The site on this rhodanese-related sulfurtransferase from Flavobacteriaceae mixes exposed aliphatic and aromatic side chains with hydroxyls and charges of both signs. A binder has to cover the nonpolar surface while finding partners for the polar groups it shields from water.

Target sequence: MKQLIKWVFFLAVFANVASCQSQQDKTITKVDKQVIKSEVIGKEVQLVDVRTPGEYKAGHIDHAVNFDLSNQSGFLKQIETLDKNEPVYVYCLVGSRSAYAAKILQDKGFTKVFDYSGGYSDWVRN

Starting minibinder, 69 residues: SKEKEKILNTFTKIMDKIFDPLLKIYEEILEAAGGDENSPAVKAMEKIMEEYLKIYKKIRKFLEKALDN

Structure prediction before any mutation:
């Protein structure tokens, strides 16, 4: 009895640690330019440009909406217009800001977050 | 205008390179807090990153206007 309880408790501790790591990694997926071309362009999927308005006006990907991460209170309101159970693709210029935006989306209950980490700089490269 | 866009992209890439270590520090502070987003250290780092992005936006806008002349 005591030995079995000790092993069950020990196994439960290990299982909890493994589950936490797996769960967090699966919510945010990094994608490349080819995934954007095949799964996003010309489709009714949620595509978010988290760059400044000046960057967005200078050029953006397809139907992307501009949710400026530098205006964090505005960004938090704007993501409420998104469907948390549908894919959300986010990008910035080179992936730095979109990585943070992806974490915010995860924390707000988004279950399918795709980070185009190459960003707009990769998109406009041949 | 090609020169304007090249200068702005160079500036933006530099600012993103500075943002990367800030985000890494944030992630380490959040992990040390056991994922507690309400920890004072986590909140302070969130504020630092928010202010950095506001400054970056202001400088970029100023540079855009300066390059229009």
């Amino acid at each position: 009895m005591k030995q079995l309880i000790k092993w069950v408790f020990f196994l439960a501790v290990f299982a909890n640690v493994a589950s936490c790591q797996s769960q967090q990694d699966k919510t945010i997926t990094k994608v490349d330019k080819q995934v954007i071309k095949s799964e996003v362009i010309g489709k009714e999927v949620q595509l978010v440009d988290v760059r400044t308005p000046g960057e967005y006006k200078a050029g953006h990907i397809d139907h992307a909406v501009n949710f400026d991460l530098s205006n964090q209170s505005g960004f938090l309101k704007q993501i409420e217009t998104l469907d948390k159970n549908e894919p959300v693709y986010v990008y910035c210029l080179v992936g730095s800001r979109s990585a943070y935006a992806a974490k915010i989306l995860q924390d707000k209950g988004f279950t399918k977050v795709f980070d185009y980490s190459g960003g707009y700089s990769d998109w406009v490269r041949n | 205008s090609k020169e304007k866009e090249k200068i702005l992209n160079t500036f933006t890439k530099i600012m993103d390179k500075i943002f990367d270590p800030l985000l890494k520090i944030y992630e380490e502070i959040l992990e040390a807090a056991g994922g507690d987003e309400n920890s004072p250290a986590v909140k302070a780092m969130e504020k630092i990153m928010e202010e950095y992005l506001k400054i970056y936006k202001k400088i970029r806008k100023f540079l855009e206007k300066a390059l229009d002349n």

All structures and outcomes here come from computation, and none is measured. Two binder helices face the site. Each trial mutates the parent, meaning the best binder so far.

## Trial 1: T12S, D16N, Y56K

Introducing T12S, D16N and Y56K is predicted to lower binding sharply. In the parent, T12 rests on target L93, D16 forms a salt bridge with target R97, and Y56 hydrogen-bonds to target E55 and R97. The variant has no reliable pose. Disturbing two partners of the arginine is a plausible cause, though no mutation is isolated. The parent stays.

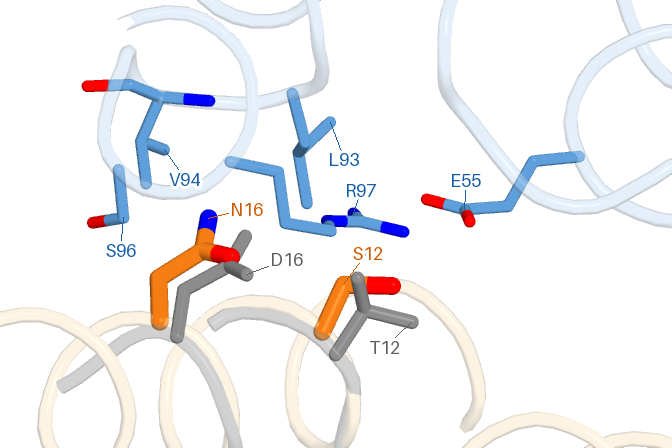
D16N and T12S overlaid on the parent's pose near target L93, V94 and R97, with old side chains gray, new ones orange and target residues blue. Throughout, dashed lines are the polar contacts of just the one model drawn; the discussion ignores those that don't recur across predictions.

## Trial 2: E50F

With E50F, the binder is expected to bind more strongly. The helix 2 glutamate contacts only target Q72, whereas phenylalanine also reaches target L69 and Y100. The extra nonpolar cover appears to outweigh lost packing between binder Y56 and target T52. E50F carries forward.

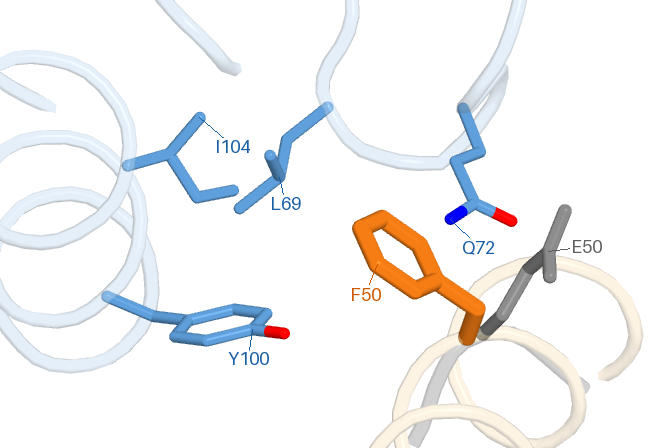
E50F among target L69, Q72, Y100 and I104.

## Trial 3: E37M

Carrying E37M, the binder is predicted to attach far less firmly. The mutation removes a negative loop charge near target D107, but the pose changes and the methionine lands on target R97 and Y100. That rearrangement may cost more than relieving the repulsion gains. The parent stays.

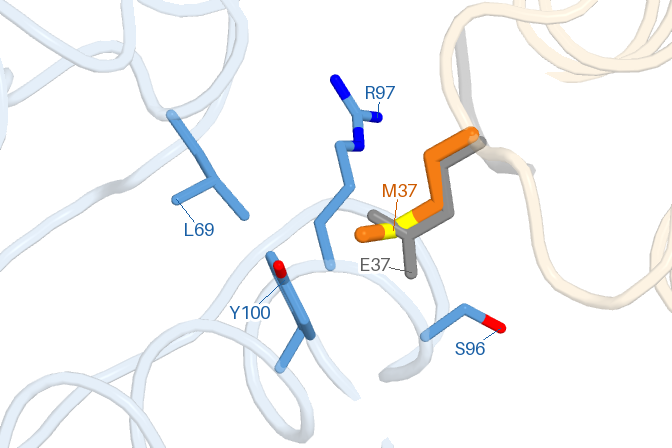
E37M near target R97 and Y100, with the parent overlaid on the new pose.

## Trial 4: T12N, F19Y, E31L

The short version for T12N, F19Y and E31L: much worse predicted binding. Binder T12 contacts target L93, F19 lies against target S96, R97 and Y100, and E31 has no stable partner. An added hydroxyl may fit poorly at position 19, but the variant gives no dependable pose to check. All three are dropped.

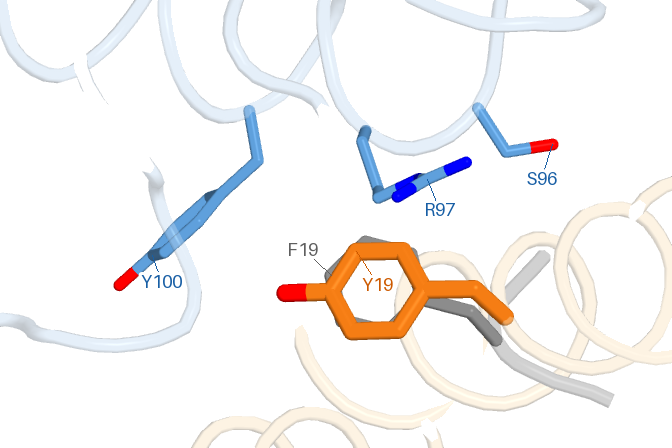
F19Y beside target S96, R97 and Y100.

## Trial 5: T12K, F50L, K57T

Introducing T12K, F50L and K57T greatly lowers modelled binding. The pose changes, taking binder residue 12 from target L93 to target N126 and the like-charged R125. Residue 50 leaves its patch on target L69, Q72 and Y100, and residue 57 loses its salt bridge with target D68. Any of these could contribute, and the parent stays.

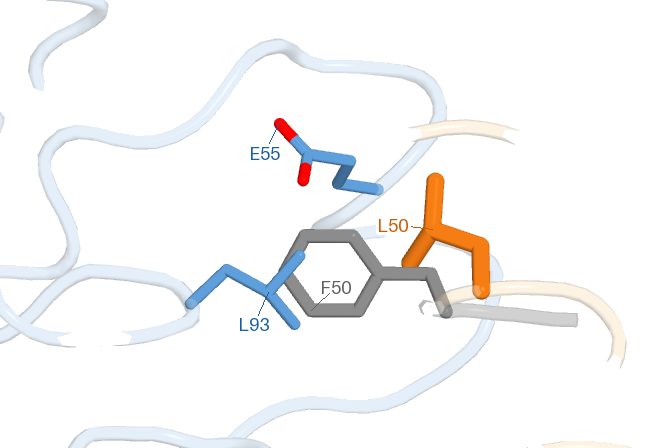
F50L near target E55 and L93, with the parent overlaid on the new pose.

## Trial 6: E5L, D16H, E31N

If the binder takes E5L, D16H and E31N, it is expected to bind much less strongly. Binder positions 5 and 31 make little or no target contact. H16 offers target R97 a hydrogen bond in place of a salt bridge, and that arginine also loses packing from binder F19 and a hydrogen bond from binder Y56. A loosened hold on R97 is the likely explanation. None is kept.

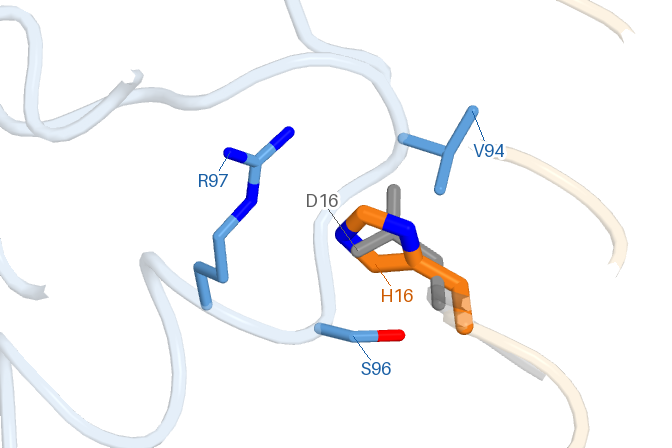
D16H near target V94, S96 and R97, with the parent overlaid on the new pose.

## Trial 7: T12S

Carrying T12S alone, the binder is predicted to attach more firmly. Threonine rests on target L93, while serine, a methyl group smaller, only grazes target L93 and E55. Binder L23 also loses contact with target A99. These contacts do not explain the gain. T12S carries forward.

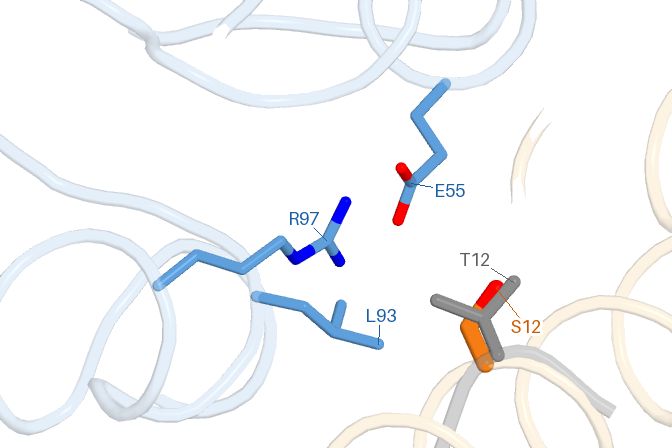
T12S beside target E55, L93 and R97.

## Trial 8: E37M, I59E, K61E

For E37M, I59E and K61E, the prediction is better binding. In this parent, E37 pairs with target K103 but sits near the like charge of target D107. Methionine lies against D107 without that repulsion, and binder E27 gains packing with K103. Positions 59 and 61 have no stable target contact. Given trial 3, the effect of E37M seems to depend on the surrounding sequence. All three carry forward.

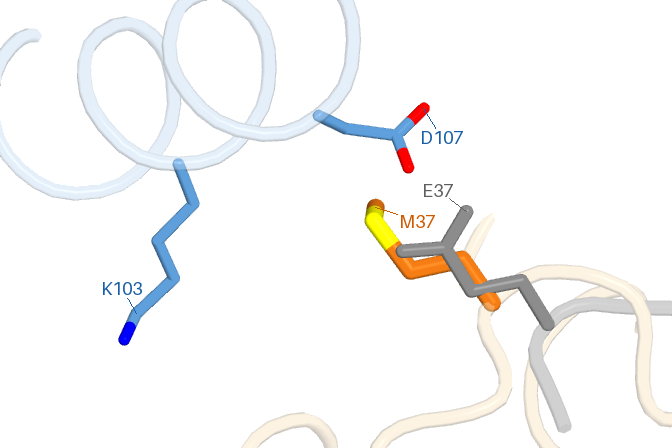
E37M beside target K103 and D107.

## Trial 9: Y26F, E31K, M45Q

Introducing Y26F, E31K and M45Q raises predicted binding. Binder Y26 contacts target Y100, and F26 reaches target K103 as well. Positions 31 and 45 remain without steady partners. Binder E46 gains packing and a hydrogen bond with Y100, while helix 1 gains one packing contact and sheds others. Better enclosure of Y100 may help, but the credit belongs to the set, which carries forward.

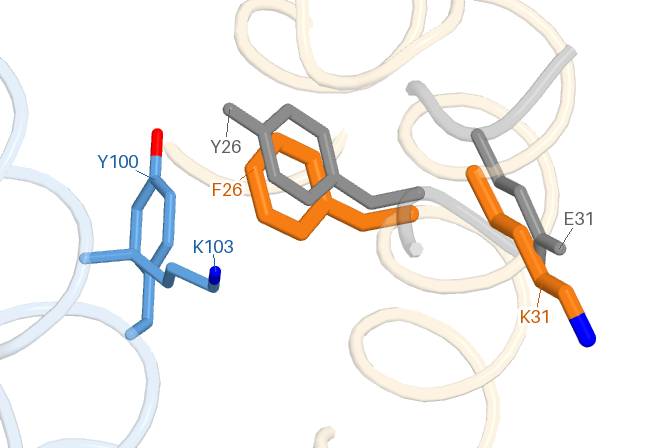
Y26F and E31K with target Y100 and K103.

## Trial 10: K54Q

With K54Q, the binder is expected to bind about as strongly. Both side chains merely brush target S70, suggesting that the charge contributes little. The parent keeps K54.

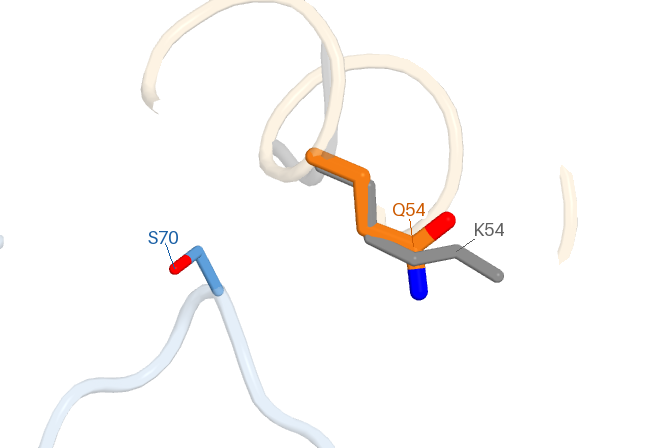
K54Q beside target S70.

## Trial 11: F50E

Carrying the reversion F50E, the binder is predicted to attach with roughly equal firmness. Glutamate keeps target Q72 but gives up target L69 and Y100. The ring's advantage in trial 2 is no longer evident, perhaps because binder E46 now also engages Y100. The parent keeps F50.

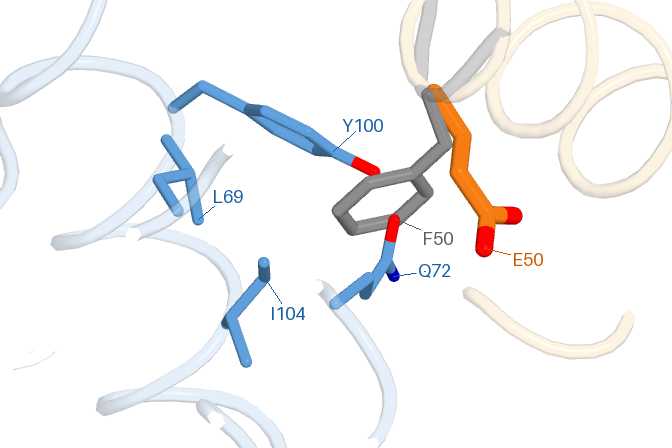
F50E among target L69, Q72, Y100 and I104.

## Trial 12: N9M, E46F, M49W

The short version for N9M, E46F and M49W: far worse computed binding. Each new side chain reaches more of the target, with M9 adding Y120, F46 adding I104, and W49 adding L69 and R97. However, target Y100 loses its hydrogen bond from binder E46 and its packing with binder F19 and F50. The added bulk may disrupt an existing fit. The parent stays.

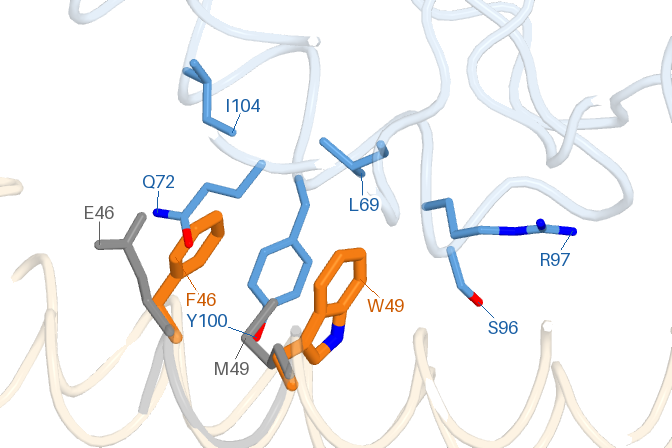
M49W and E46F near target L69, R97, Y100 and I104, with the parent overlaid on the new pose.

## Trial 13: L53I

Introducing L53I is predicted to lower binding steeply. Leucine touches target L69, S70 and R97, while isoleucine misses R97. Moving the branch toward the backbone probably spoils the fit against the arginine, despite similar size and hydrophobicity. The parent keeps L53.

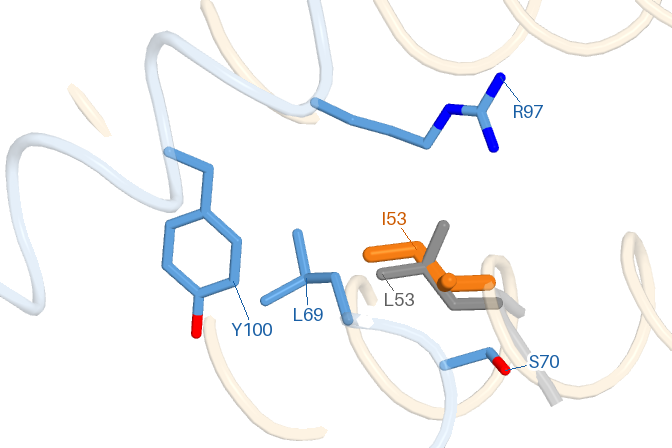
L53I among target L69, S70, R97 and Y100.

## Trial 14: D16R

If the binder takes D16R, it is expected to bind far less strongly. Aspartate rests on target V94 and pairs with target R97, whereas the variant has no trustworthy pose. A long, positive side chain presumably turns that attraction into repulsion. The parent keeps D16.

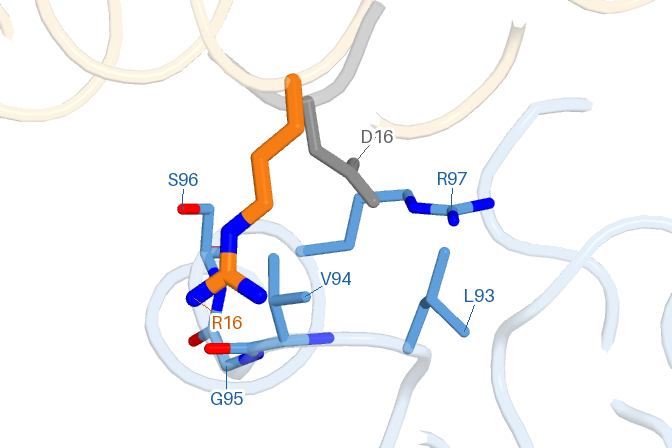
D16R overlaid on the parent's pose near target V94, S96 and R97.

## Trial 15: E5F, L53F, R60D

Carrying E5F, L53F and R60D, the binder attaches much less firmly in the prediction. The pose shifts, with F5 settling on target A58, residue 53 trading target R97 for Y100, and residue 60 trading target E55 for T52. Binder F19 also loses target R97, and binder Y56 loses its hydrogen bond to target E55. Reduced packing around R97 echoes trial 13, though the other mutations may share the blame. None is kept.

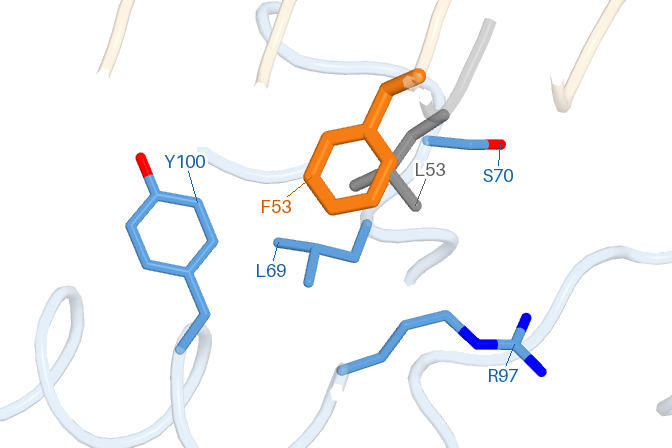
L53F among target L69, S70, R97 and Y100.

## Trial 16: S12N, D16I, K54F

For S12N, D16I and K54F, the prediction is much worse binding. Binder S12 and K54 only skim the target, while D16 supplies the salt bridge to target R97. Losing that carboxylate is the leading suspect, but no reliable pose emerges. The parent stays.

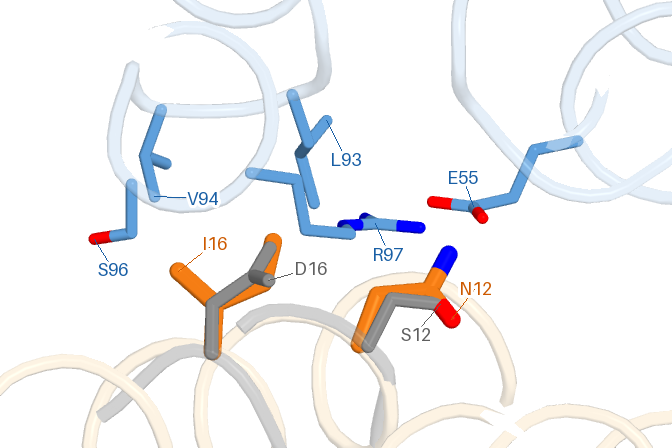
D16I and S12N overlaid on the parent's pose near target L93, V94 and R97.

## Trial 17: K54A

Introducing K54A leaves predicted binding essentially intact. Alanine grazes target S70 just as lysine does, so the long side chain appears dispensable. The parent stays.

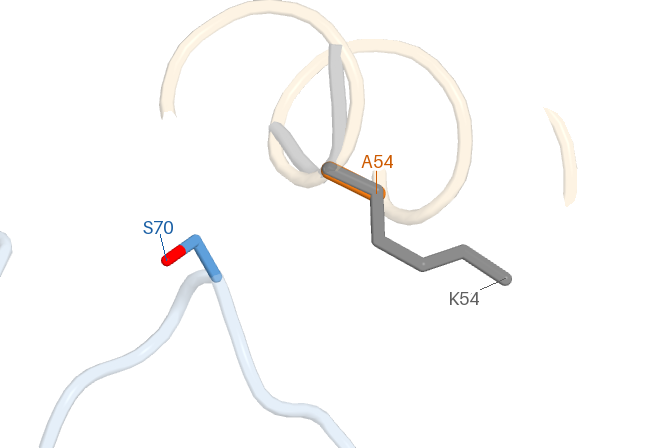
K54A beside target S70.

## The final design and what the target favors

The best design comes from trial 9 and carries T12S, Y26F, E31K, E37M, M45Q, E50F, I59E and K61E. Its interface is confidently modelled, and its predicted binding is far better than that of the starting design.

Final sequence: SKEKEKILNTFSKIMDKIFDPLLKIFEEILKAAGGDMNSPAVKAQEKIMFEYLKIYKKEREFLEKALDN

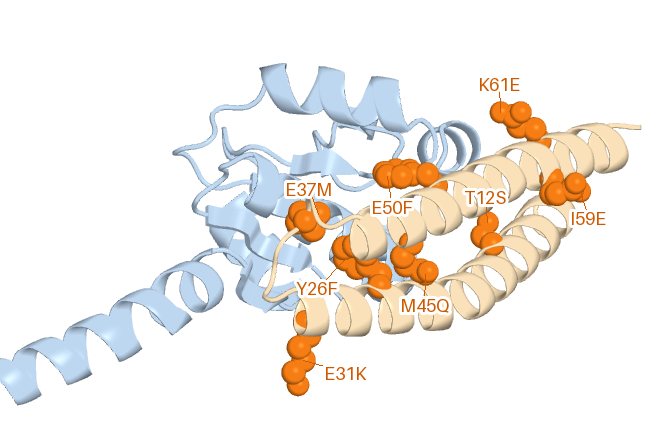
The final complex, with the target pale blue, the binder pale orange and side chains that differ from the start as orange spheres.

The predictions favor a binder that surrounds target R97 with a carboxylate at position 16, phenylalanine at 19, leucine at 53 and a hydrogen-bonding tyrosine at 56. Around target Y100, the favored design places nonpolar F19, L23, F26 and M49, with E46 as a polar partner. Binder D20 hydrogen-bonds to target S96 and binder K57 pairs with target D68, though neither is tested alone.

Serine is preferred to threonine at binder position 12. The value of F50 and M37 depends on context, and position 54 tolerates glutamine or alanine. The predictions argue against replacing D16 or reshaping L53 and, less certainly, against adding bulky aromatics at 46 and 49 together.